Client: My target is an antirestriction protein from an unclassified Thioalkalivibrio. The site mixes greasy and aromatic side chains with charged ones. How does a binder cover the former without stranding the latter away from water?

The target sequence: MTSCTEIDRSIHRNRVPDLERIQILPRYLGAHALTFENCVFDTLGTLADSYRGGFWEFYELSNGGFYMAPEQDRNLHVVVPGNGYEGEVSPDAAGIIACLFAFNAMAWRFRKDQHVNLYHWLRDYALDHDESGEILRVID

My starting 72-residue minibinder: MNVSTSSLSPRDRKIVYQALEFFELIVEENGLNKEERVKLFERIIKSVKRYSKLSPKTIKVLYEMKDALAKE

A model of the two together, with the target as the first chain:
């Protein structure tokens, strides 16, 4: 029998209400939640020099992942010295990029399978994103 | 911690309790001393303010909790 269980592989996101945002980080990352948050902000500050802070939105993914992204209208100019990327991305794409770098850094630092899973769950979502080309070029 | 939350809206009170649960998780996992707990609590307040639009009264209550923690 040929396996066709993969026909509907759409990954859906759900915006986390403001009321529930602070609990998302420890739910997915436990005691490492603040280290992840630091990694995200450090990465974004490095890649998008003009970013000045603000509120962030959180999204849960139907495959088990999550990410956070800046809550703003303006696109961000991203420069990645290591691979030569320079371009404009939406705040949503910038959040996905920063979280992918952070999950990867966490996986190497703490060697936990959960961090590797979170990386791949978010990367799978990013593959079908409207800005997938930009995201993939940034994270090379 | 001797700080009342009864004057806060139900929404803000729930957020405060979630922040307290987050705080206690990290304290329990790491065995933090008093000075480390105070610094951690303030760090969590900063995160809450970034993720949730809280009333000024709620922000005041959170910092009163931090001050109460420092006095233990």
């Amino acid at each position: 029998m040929t396996s066709c269980t993969e026909i509907d592989r759409s990954i859906h996101r759900n915006r986390v209400p403001d009321l529930e945002r602070i609990q998302i980080l420890p739910r997915y990352l436990g005691a490492h939640a603040l280290t992840f948050e630091n990694c995200v902000f450090d990465t974004l500050g490095t890649l998008a020099d003009s970013y000045r802070g603000g509120f962030w939105e959180f999204y849960e993914l139907s495959n088990g992942g999550f990410y956070m992204a800046p809550e703003q209208d303006r696109n961000l100019h991203v420069v990645v010295p290591g691979n030569g990327y320079e371009g404009e991305v939406s705040p949503d794409a910038a959040g996905i990029i920063a979280c992918l770098f952070a999950f990867n850094a966490m996986a190497w630092r703490f060697r936990k399978d959960q961090h590797v899973n979170l990386y791949h769950w978010l990367r799978d979502y990013a593959l079908d994103h409207d800005e997938s080309g930009e995201i993939l070029r940034v994270i090379d | 911690m001797n700080v009342s939350t009864s004057s806060l809206s139900p929404r803000d009170r729930k957020i405060v309790y979630q922040a307290l649960e987050f705080f206690e998780l990290i304290v329990e996992e790491n065995g933090l001393n008093k000075e480390e707990r105070v610094k951690l609590f303030e760090r969590i307040i900063k995160s809450v303010k970034r993720y949730s639009k809280l009333s000024p009264k709620t922000i005041k209550v959170l910092y009163e909790m931090k001050d109460a923690l420092a006095k233990e």

Consultant: It needs polar partners set among nonpolar contacts. All structures and changes in binding here are computed, not measured. Each variant mutates the reference, the best binder so far.

Client: If I introduce glutamate in place of Lys14 and valine in place of Ser52, does binding go down?

Consultant: No, it is predicted to go up, making this the reference. Loop residue Val52 packs on target Asp18, where serine hydrogen-bonded to the backbone. Glu14, in the first helix, gives up lysine's contact with target Leu19. Either mutation could be responsible.

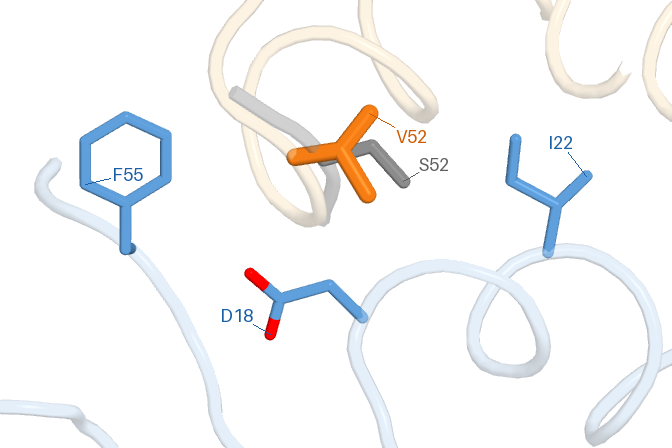
Valine in place of Ser52 near target Asp18, Ile22 and Phe55, with the old side chain gray, the new orange and target residues blue. Dashes in these pictures mark polar contacts in a single prediction; the description keeps to bonds found in a majority of the models.

Client: Would arginine in place of Tyr51, with glutamine in place of Lys53, be preferred over the reference?

Consultant: No, the reference is predicted to bind far better. Tyr51, in the second helix, lies against target Arg21, Ile22 and Phe58 and hydrogen-bonds to Glu37. Arginine keeps those neighbours and forms a salt bridge, but its charge may suit this largely nonpolar pocket poorly. Gln53 loosens contact with target Phe55.

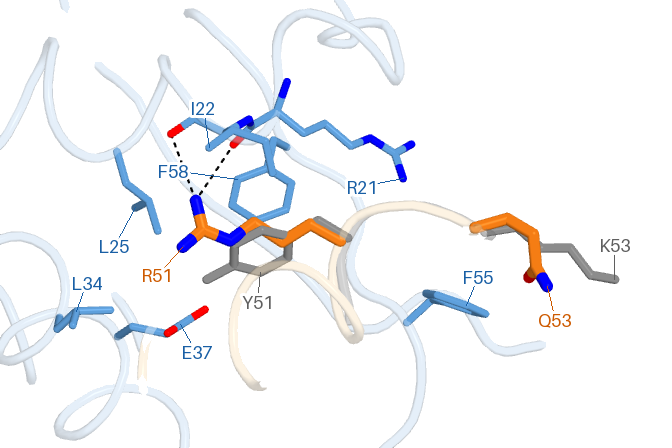
Arginine in place of Tyr51 and glutamine in place of Lys53, near target Arg21, Glu37, Phe55 and Phe58.

Client: Would a variant with glutamate in place of Gln18, isoleucine in place of Leu25 and threonine in place of Lys49 beat the reference?

Consultant: Probably not; it falls far short. Glu18 hydrogen-bonds to target Gln23 but loses glutamine's bond to the Leu19 backbone, plausibly because a carboxylate cannot donate one. Ile25 loses target Pro26, while position 49 stays peripheral.

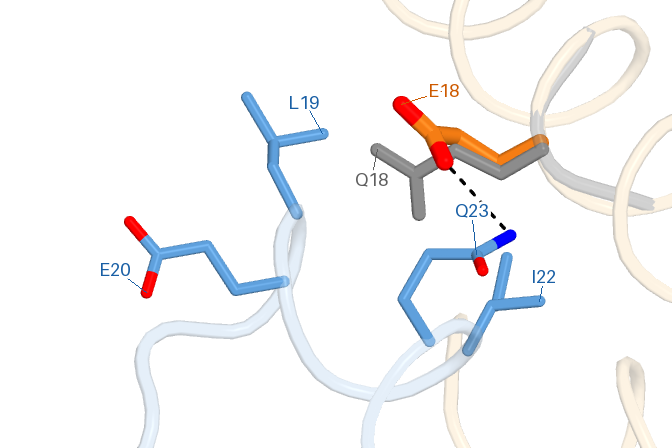
Glutamate in place of Gln18, near target Leu19, Ile22 and Gln23.

Client: Does binding drop with arginine in place of both Ser47 and Lys53?

Consultant: Yes, the predicted drop is large. Arg47 replaces serine's hydrogen bond to target Glu37 with a salt bridge, but binder Arg43 loses its own, so the arginines may compete. Position 53 still rests on target Phe55.

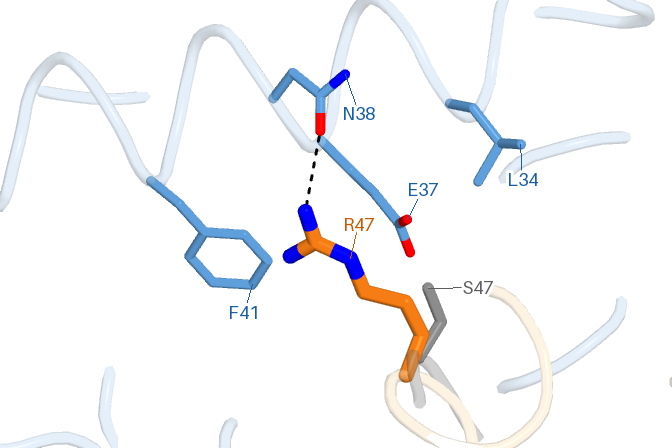
Arginine in place of Ser47, near target Glu37, Asn38 and Phe41.

Client: Is leucine in place of Arg11, glutamate in place of Arg43 and arginine in place of Lys49 preferable?

Consultant: No, the predictions strongly favor the reference. Arg43 pairs with target Glu37, hydrogen-bonds to Asn38 and leans on Leu34. Glutamate loses both polar links and probably repels Glu37. Contacts at 11 and 49 hardly change.

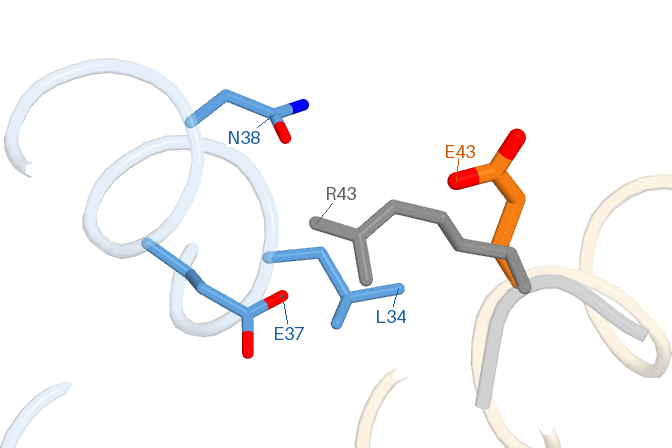
Glutamate in place of Arg43, near target Leu34, Glu37 and Asn38.

Client: Would histidine in place of Arg50, with glutamate in place of Pro56, beat the reference?

Consultant: Most likely, yes, and both carry forward. Like arginine, His50 touches target Phe41 and shares a backbone hydrogen bond with Trp56. Binder position 56 has no lasting contact either way. Tyr51 shifts toward target Trp56 and Met68, but the contacts leave the gain unclear.

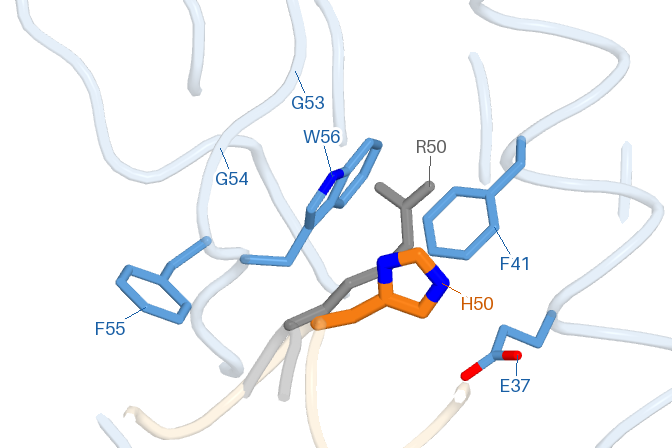
Histidine in place of Arg50, near target Phe41 and Trp56.

Client: With tryptophan in place of both Val48 and His50, and phenylalanine in place of Tyr51, does binding go down?

Consultant: Yes, sharply, in the prediction. Trp48 merely keeps valine's contact with target Ile22, and Trp50 leaves Phe41 for Gly54. Phe51 lacks the hydroxyl that bonds to target Glu37. That loss or the added bulk could be costly.

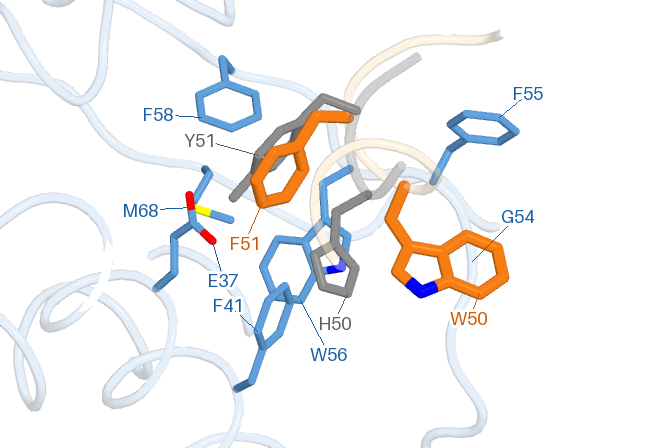
Phenylalanine in place of Tyr51 and tryptophan in place of His50, near target Glu37, Phe41 and Trp56.

Client: Would methionine in place of Leu25, with leucine in place of Val52, be preferred?

Consultant: No, the reference is expected to bind better. Met25 keeps target Pro26 and Gly30, and Leu52 presses on Asp18 and Ile22, which valine only grazes in the reference. The contacts don't explain the loss.

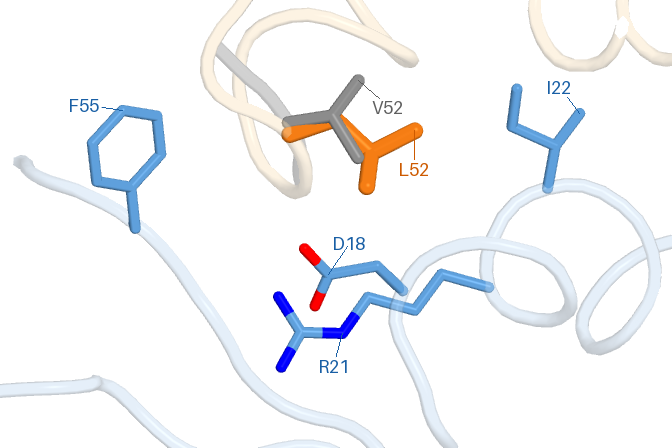
Leucine in place of Val52, near target Asp18 and Ile22.

Client: Assuming I build leucine in place of Ile44 with phenylalanine in place of Tyr51, would it win?

Consultant: Probably not; it trails by a lot. Either residue at 44 just brushes target Leu34. Phe51 packs widely but again cannot hydrogen-bond to target Glu37, and binder Arg43 loses its polar links too. This suggests that a covered carboxylate needs its partners.

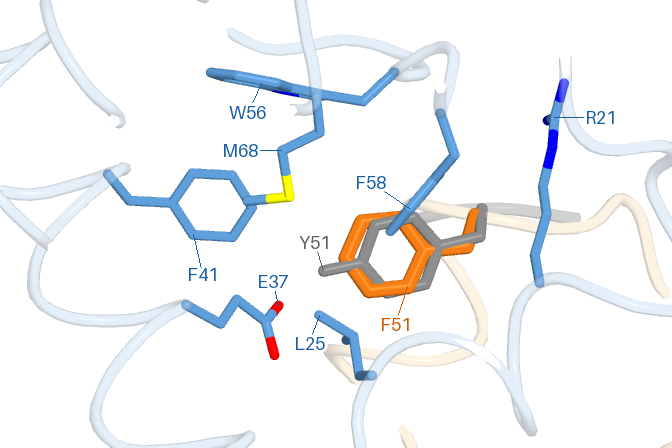
Phenylalanine in place of Tyr51, near target Glu37, Trp56 and Phe58.

Client: Do I lose binding with leucine in place of Phe22 and arginine in place of both Ser47 and His50?

Consultant: Yes, a large loss is predicted. Leu22 keeps target Pro26 but no longer reaches Ala33 or Leu34. Arg50 loses the backbone bond to target Trp56. Arg47 again pairs with target Glu37, and again the variant suffers, though the blame cannot be divided.

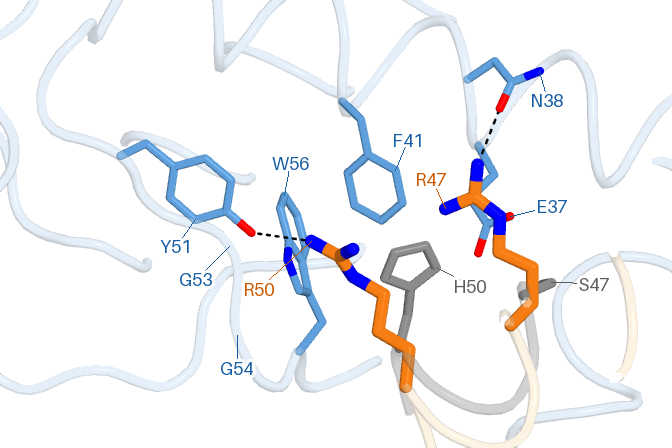
Arginine in place of both His50 and Ser47, near target Glu37, Phe41 and Trp56.

Client: Would you prefer phenylalanine in place of Arg11, alanine in place of Glu29 and leucine in place of Asn30?

Consultant: Yes, it is predicted to bind better and becomes the reference. Phe11 covers target Asp18 as well as Leu19, and Leu30 takes over the Ala31 contact from position 29. More nonpolar cover at both ends of the first helix may help, though no mutation is isolated.

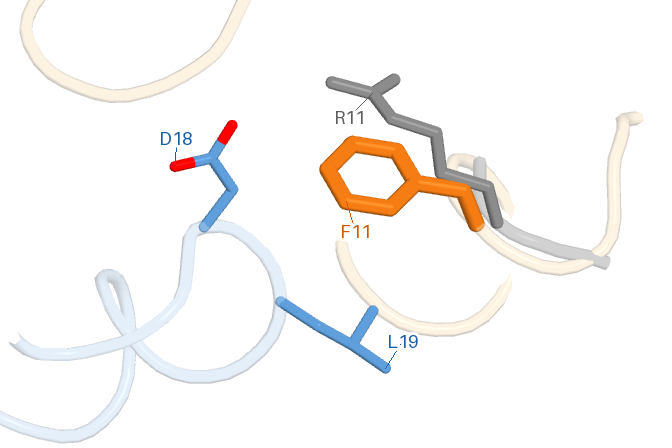
Phenylalanine in place of Arg11, near target Asp18 and Leu19.

Client: Would methionine in place of Val48, with arginine in place of Lys53, beat that?

Consultant: Probably not; they come out about even, so the reference stays. Met48 meets target Ile22 just as valine does, and Arg53 sits closer to Phe55 without evident benefit.

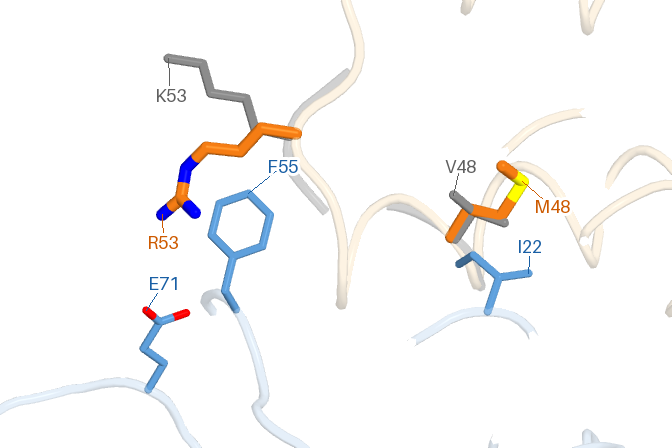
Arginine in place of Lys53 and methionine in place of Val48, near target Ile22 and Phe55.

Client: If I introduce methionine in place of Leu25 and alanine in place of Ser47, does binding fall?

Consultant: Yes, steeply, as modelled. Met25 adds target Pro26 and Ala31 to its Gly30 contact, but Ala47 cannot hydrogen-bond to Glu37, and binder Tyr51 loses target Trp56 and Met68. Serine's hydroxyl may matter, although methionine at 25 also appears in an earlier setback.

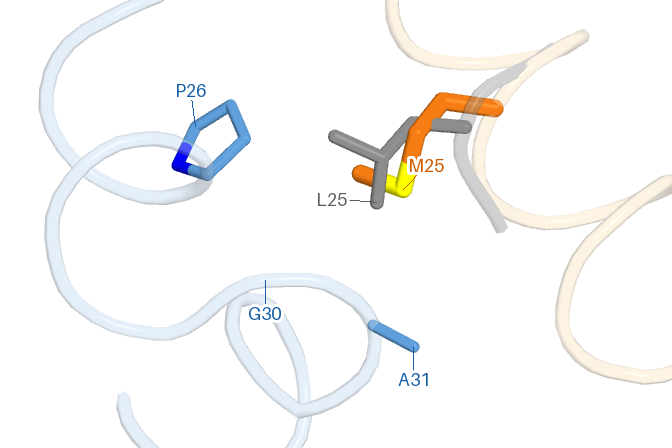
Methionine in place of Leu25, near target Pro26, Gly30 and Ala31.

Client: Is methionine in place of both Phe22 and Ile26, with leucine in place of Lys53, preferable?

Consultant: No; neither is predicted to bind better, so the reference stands. Met22 loses target Ala33 but holds Pro26 and Leu34, Met26 adds Ala31, and Leu53 settles on Phe55. This patch seems to accept other nonpolar shapes that still cover Leu34.

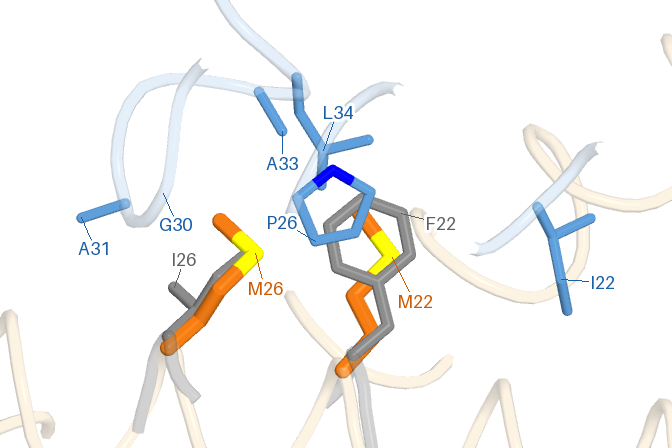
Methionine in place of both Phe22 and Ile26, near target Pro26, Ala31 and Leu34.

Client: Would glutamine in place of Glu14, valine in place of Ile44 and threonine in place of Tyr51 outdo the reference?

Consultant: Probably not; it falls short. Contacts at 14 and 44 are unchanged. Thr51 keeps target Arg21, Ile22 and Phe58 but loses Leu25, Glu37, Trp56 and Met68, apparently too short to span the pocket. The contacts don't explain why the variants with Phe51 lose more.

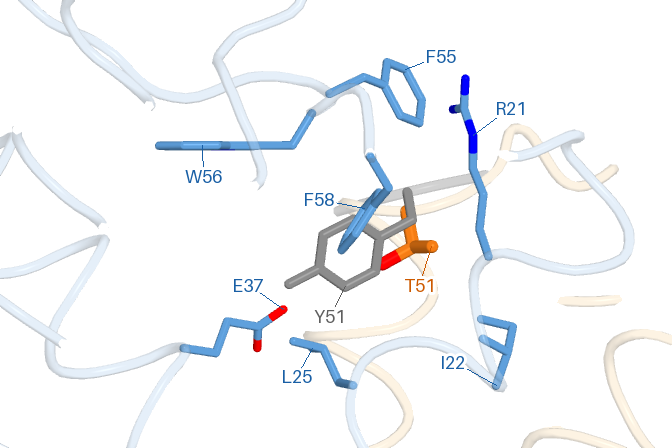
Threonine in place of Tyr51, near target Arg21, Glu37, Trp56 and Phe58.

Client: Does binding go down with arginine in place of both Phe11 and His50, and aspartate in place of Glu42?

Consultant: Yes, it is predicted to drop. Arg11 only skims target Asp18 and Leu19, Arg50 keeps histidine's contacts, and position 42 stays off the interface. Both arginines reverse earlier mutations, which supports Phe11 and His50 without separating them.

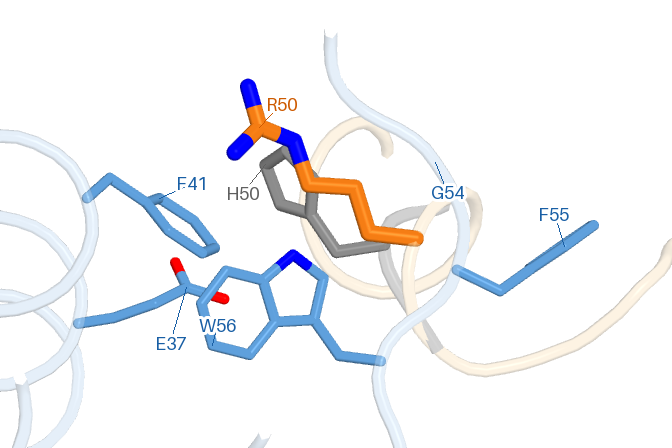
Arginine in place of His50, near target Phe41 and Trp56.

Client: Which design is best overall?

Consultant: The one carrying Phe11, Glu14, Ala29, Leu30, His50, Val52 and Glu56. It is predicted to bind far better than the start, with a confidently modelled interface.

Its sequence: MNVSTSSLSPFDREIVYQALEFFELIVEALGLNKEERVKLFERIIKSVKHYVKLSEKTIKVLYEMKDALAKE

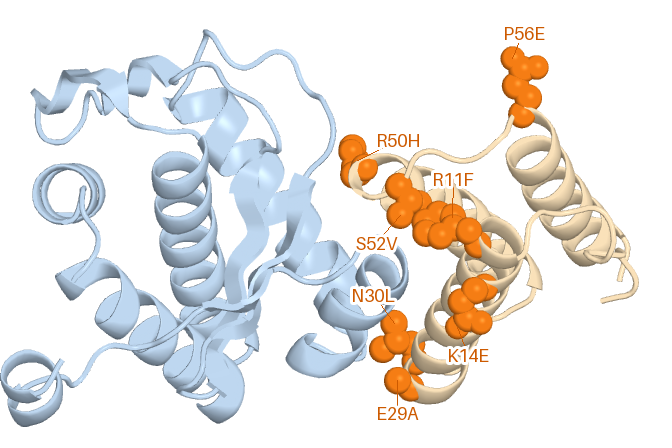
The final complex, with the target pale blue, the binder pale orange and side chains that differ from the start as orange spheres.

Client: So what does this target want?

Consultant: The predictions favor surrounding target Glu37 with binder Arg43, a small hydroxyl from Ser47, and Tyr51, whose ring also fills the pocket by target Trp56 and Phe58. Beside them, they favor His50 against target Phe41.

Along the first helix, they favor nonpolar side chains: Phe11 and Ile15 over target Leu19, and Phe22, Leu25, Ile26 and Leu30 over the stretch from target Pro26 to Leu34. Binder Gln18 supplies a hydrogen-bond donor to the target backbone. Positions 22, 26, 48 and 53 allow some variation.

Since every variant combines mutations, the warnings are inferences. The predictions argue against replacing Tyr51 or Leu25, putting an acid at 18 or 43, or using arginine or alanine at 47.